Nanobody substitutions against a Lachnospiraceae cobalt transporter

The nanobody covers a helical surface on a cobalt transporter from Lachnospiraceae, where charged and polar side chains lie among small hydrophobic patches. Every structure and effect on binding described here is a model's plausible estimate, and none is a measurement.

Target sequence: MHLVHDENGNLIVHGDHNHEDHHDHTHHHEPKDENLAVLTYMLQHNEHHATELVQMAEKLEKEGFSDTAAEIREGVENFHKANAHLKKALEALNK

Starting nanobody: EVQLQASGGGLVQPGGSLRLSCAASGITVSSVWMSWYRQAPGKQREVVATIFRDGVAVYQDSVEGRFTISRDMAKNTVYLQMNSLKPEDTAVYFCNADDLNRGGLSYWGQGTQVTVSS

Numbering runs sequentially along each chain, without an antibody numbering scheme. Each step makes substitutions in the working design, the best nanobody so far, and is compared with it.

1. Q: What does F to L at position 52, in CDR2, do?
A: It brings a predicted loss. The binder's F52 packs against target H80, and with leucine the model cannot place the nanobody confidently. A flat ring may suit histidine better than a branched chain does. F52 stays.

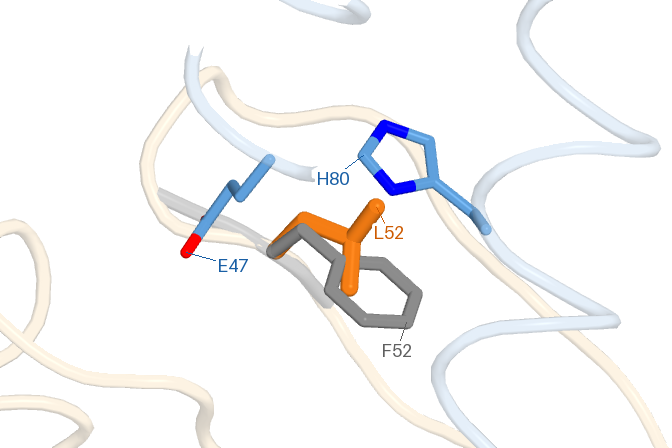
F to L at position 52, overlaid on the earlier pose near target E47 and H80, with the old side chain gray, the new one orange and target residues blue. Only one of the repeated predictions is pictured each time, with dashes for its possible hydrogen bonds; only those that persist from model to model count as bonds in the text.

2. Q: How does D to S at position 54, also in CDR2, fare?
A: The result is a predicted loss. The binder's D54 hydrogen bonds to target H80, while the serine variant has no dependable pose. Serine, shorter and uncharged, may be a poorer partner for the histidine. D54 is retained.

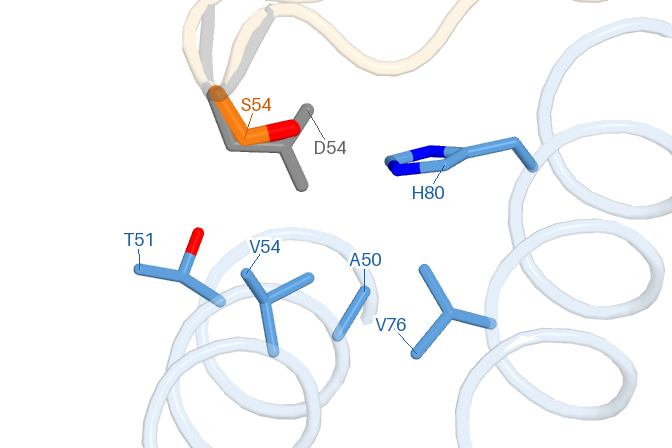
D to S at position 54, overlaid on the earlier pose near target V54 and H80.

3. Q: What follows from D to W at position 98, in CDR3?
A: A large predicted gain follows. Aspartate forms a salt bridge with target K87 but sits near the like charge of E91. Tryptophan packs against target L43, K87 and L90 and hydrogen bonds to E91. Elsewhere, binder W33 picks up packing with target L43, and binder D54 with H80. Covering the leucines and removing a repulsion probably outweigh the lost salt bridge. W98 enters the working design.

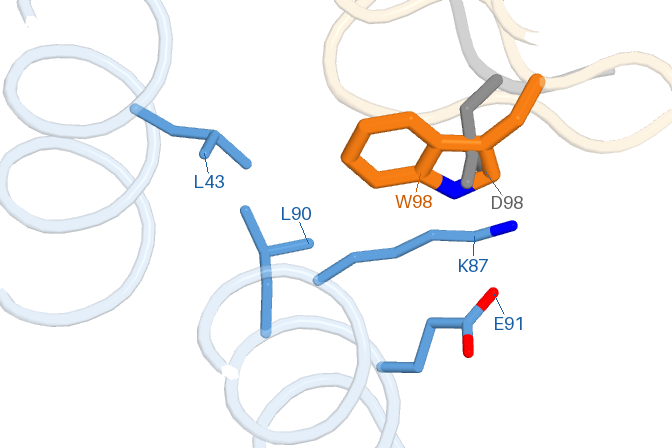
D to W at position 98, with target L43, K87, L90 and E91.

4. Q: What about W to V at position 33, in CDR1, together with F to S at position 52?
A: The pair gives a large predicted loss. Binder W33 lies against target L43, E47, N83 and K87 and hydrogen bonds to E47, while binder F52 meets H80. With both rings gone, no reliable pose emerges. Smaller side chains probably leave gaps, though the blame cannot be divided. Neither is kept.

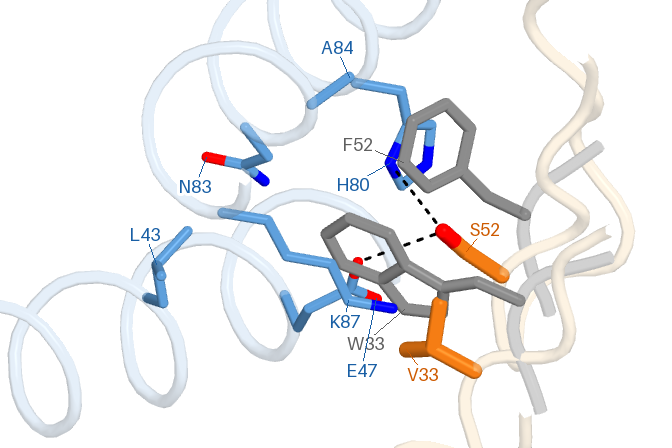
W to V at position 33 and F to S at position 52, with target L43, E47, H80 and K87.

5. Q: What is the effect of D to P at position 54?
A: The predicted loss is large. Binder D54 packs against target H80 and hydrogen bonds to it, whereas the proline variant's placement is uncertain. Proline's side chain cannot make that bond, and its rigid ring may distort the loop. The working design is unchanged.

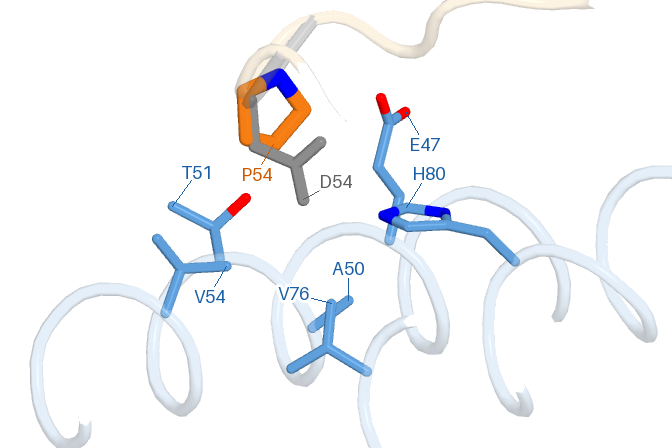
D to P at position 54, overlaid on the earlier pose near target V54 and H80.

6. Q: How does R to F at position 53, in CDR2, compare?
A: It earns a predicted gain. Phenylalanine gives up arginine's salt bridge to target E47 but still packs against it. In the binder's framework, Y37 gains packing and a hydrogen bond with target E91, and V47 meets target K88. Binder E64 no longer lies near the like charge of target E77, and binder D54 stops packing on H80. The benefit may come from a small resettling of the whole interface. F53 is carried forward.

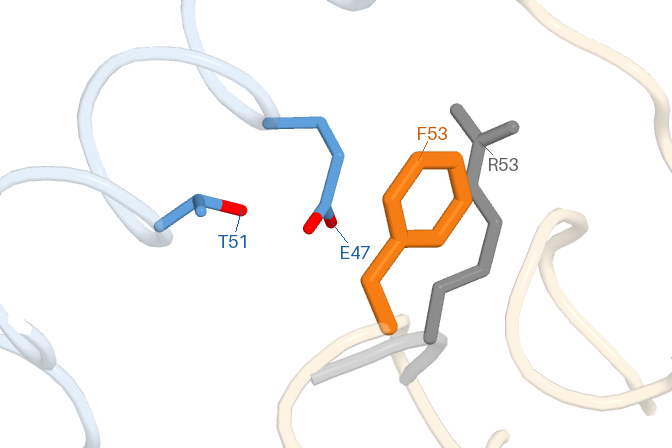
R to F at position 53, with target E47 and T51.

7. Q: What comes of F to N at position 53 with D to E at position 54?
A: Together they make a predicted gain. Asparagine packs against target E47 as phenylalanine does. Binder D54 touches target V54 and hydrogen bonds to H80; the longer glutamate keeps both contacts, adding packing on target A50 and a hydrogen bond to T51. That reach may offset its nearness to the negative charge of target E47 and the loss of binder V58's contact with A84. Neither substitution is tested alone, so the credit is shared. Both join the working design.

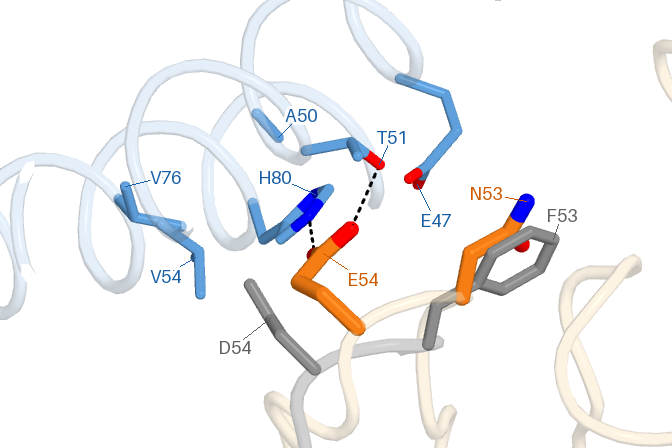
F to N at position 53 and D to E at position 54, with target E47, A50, T51, V54 and H80.

8. Q: With N53 and E54 in the binder, what does F to L at position 52 do?
A: This time the predicted loss is large. Binder F52 still rests against target H80, and leucine again leaves the pose unresolved. A preference for the ring appears to hold in both versions of the loop, and F52 remains.

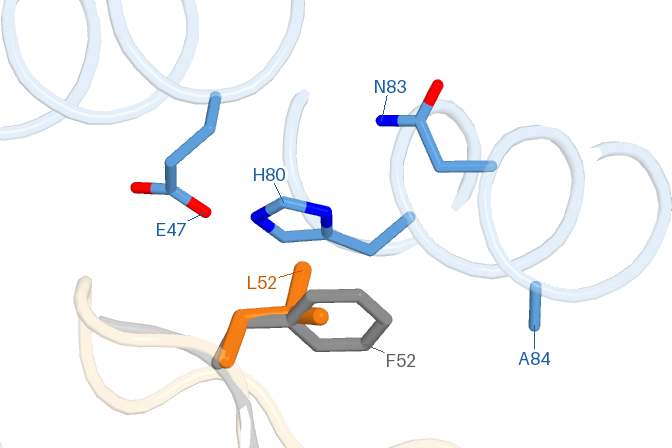
F to L at position 52, overlaid on the earlier pose near target H80, N83 and A84.

9. Q: How do W to D at position 98 and L to V at position 105, both in CDR3, perform?
A: They produce a large predicted loss. Aspartate restores the salt bridge to target K87, but abandons L43 and L90 and brings negative charge back near E91. Binder S35 gains a hydrogen bond to K87. Neither residue at position 105 touches the target steadily, so position 98 is the likelier cause, though this step cannot separate them. Both are dropped.

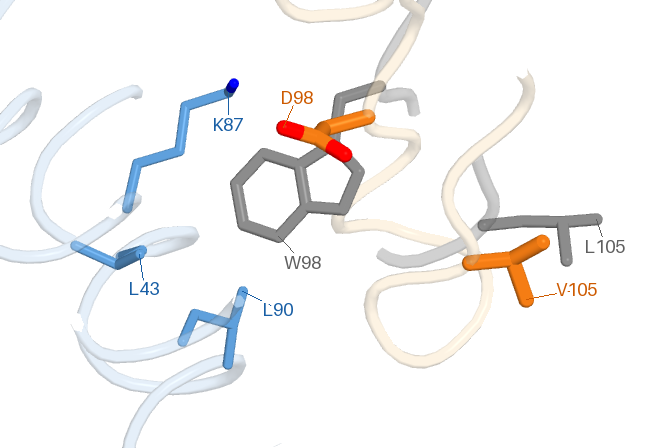
W to D at position 98 and L to V at position 105, with target L43, K87 and L90.

10. Q: What happens with F to L at position 52 plus E to Y at position 54?
A: A large loss is predicted. Binder F52 packs on target H80, and binder E54 hydrogen bonds to T51 and H80; the variant has no trustworthy pose. Leucine alone does comparable damage in step 8, so tyrosine's own effect is unknown. The working design stands.

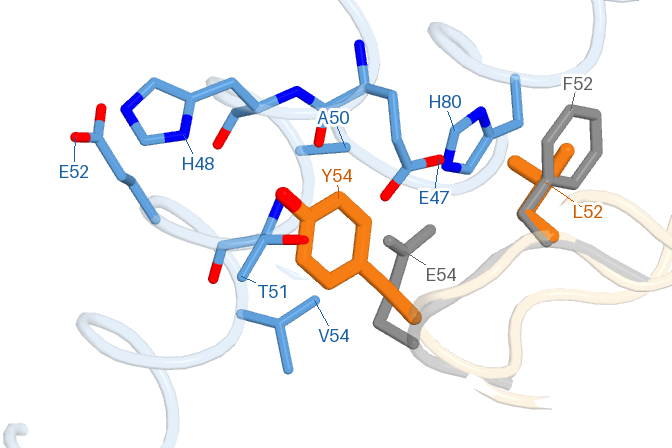
F to L at position 52 and E to Y at position 54, overlaid on the earlier pose near target T51, V54 and H80.

11. Q: What about S to R at position 35, in CDR1, with V to S at position 56, in CDR2?
A: This combination shows a large predicted loss. Binder S35 only grazes target K87, and binder V56 packs against E77 and H80. The model finds no settled placement for the variant. Arginine might crowd and repel K87, and serine might thin the packing, but either could be responsible. Neither is adopted.

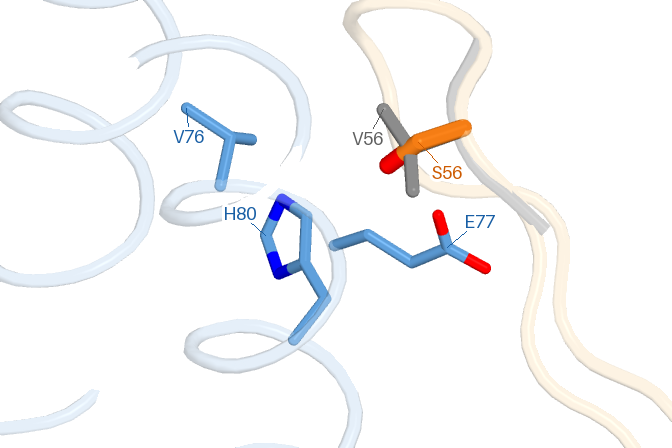
V to S at position 56, overlaid on the earlier pose near target V76, E77 and H80.

12. Q: Where do W to Y at position 33 and V to L at position 58, in CDR2, lead?
A: They lead to a large predicted loss. Binder W33 spans target L43, E47, N83 and K87, and binder V58 sits against H80 and K81. Although both substitutions are conservative, the pose becomes doubtful. Tyrosine may cover too little, or leucine may take too much room. W33 and V58 stay.

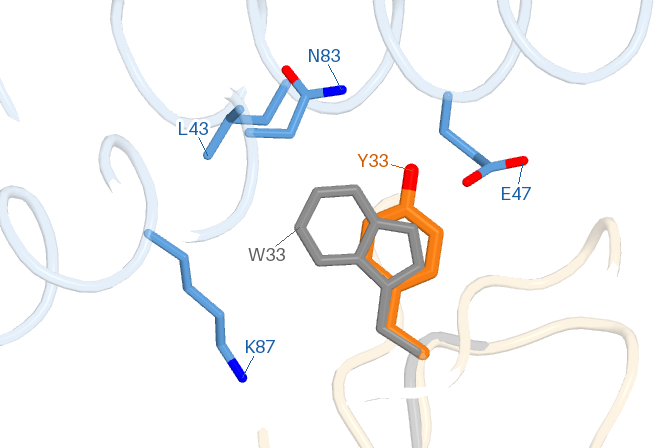
W to Y at position 33, overlaid on the earlier pose near target L43, E47, N83 and K87.

13. Q: What does G to N at position 103, in CDR3, change?
A: The prediction is essentially level. Glycine and asparagine both just brush target T40, suggesting that this edge position has room for a side chain but gets little from asparagine. The working design keeps G103.

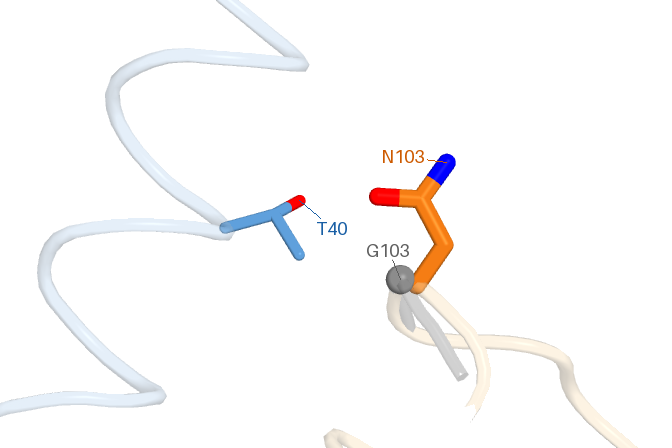
G to N at position 103, with target T40.

14. Q: And G to R at position 104, its neighbor?
A: Here there is a large predicted loss. Glycine skims target T40, and arginine makes no consistent target contact. So small a contact does not explain the result; the loop may depend on glycine's flexibility or small size. G104 is retained.

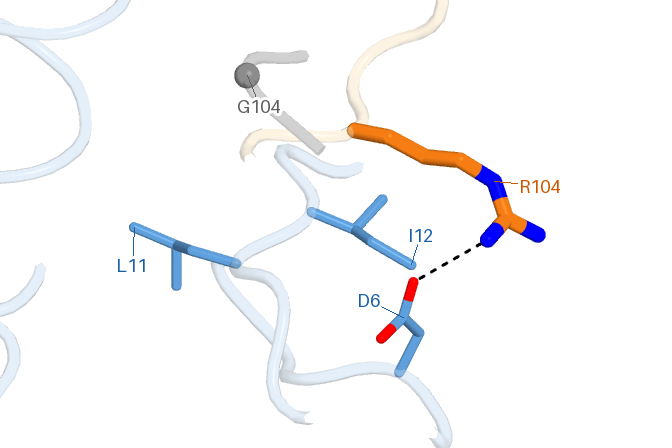
G to R at position 104, with the old binder overlaid on the new pose and target D6, L11 and I12 drawn.

15. Q: What does W to D at position 98 do by itself?
A: It causes a large predicted loss. Tryptophan's packing on target L43, K87 and L90 gives way to a salt bridge with K87 and a like charge near E91. This mirrors step 3 and shows that the substitution could account for step 9 without any change at position 105. W98 stays.

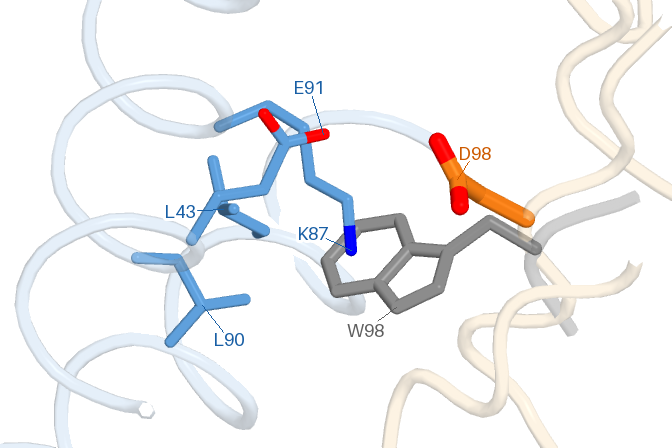
W to D at position 98, with target L43, K87, L90 and E91.

16. Q: How do F to G at position 52 and N to Y at position 53 fare?
A: The outcome is a large predicted loss. Binder F52 and N53 pack against target H80 and E47 respectively, and the variant cannot be positioned with confidence. Position 53 accepts a ring in step 6, so losing F52 is the stronger suspect, though it is not isolated here. Neither is carried forward.

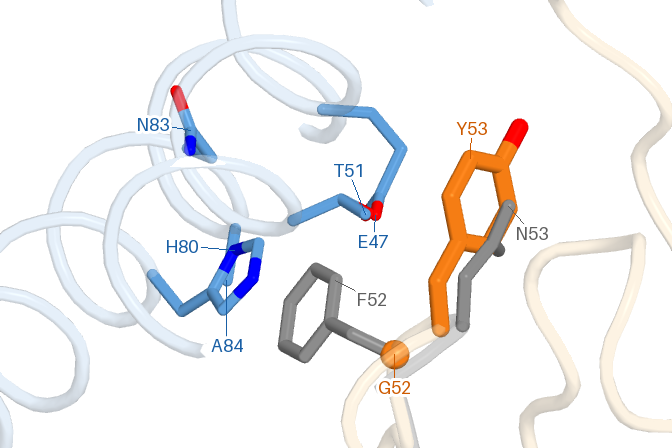
F to G at position 52 and N to Y at position 53, overlaid on the earlier pose near target E47 and H80.

The best design overall comes from step 7 and differs from the start by R to N at position 53, D to E at position 54 and D to W at position 98. It shows a large predicted gain over the starting nanobody, with a confidently modelled interface.

Final nanobody: EVQLQASGGGLVQPGGSLRLSCAASGITVSSVWMSWYRQAPGKQREVVATIFNEGVAVYQDSVEGRFTISRDMAKNTVYLQMNSLKPEDTAVYFCNAWDLNRGGLSYWGQGTQVTVSS

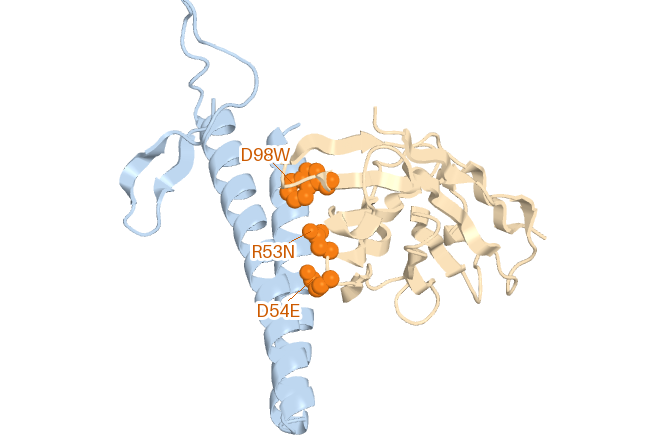
The whole final complex, with the target pale blue, the binder pale orange and side chains that differ from the start as orange spheres.

Against this target, the predictions favor broad aromatic packing supported by hydrogen bonds. The clearest preferences are binder W98 over target L43, K87 and L90, and binder F52 against H80. Binder W33 also appears central, bridging target L43, E47, N83 and K87, though it is only replaced in paired substitutions.

Position 54 appears to want an acidic side chain that reaches target H80, with glutamate, paired with N53, also reaching T51. Position 53 packs on target E47 and needs no salt bridge. Around these, binder V56 and V58 supply compact packing by target H80, Y37 hydrogen bonds to K87 and E91, V47 meets K88, and L100 rests on L43 and Q44.

The predictions argue against aspartate at position 98, replacing the ring at 52 with a smaller side chain, serine or proline at 54, and arginine at 104. Although this surface is rich in charge, the modelled interface improves in both steps that give up a salt bridge and gain packing.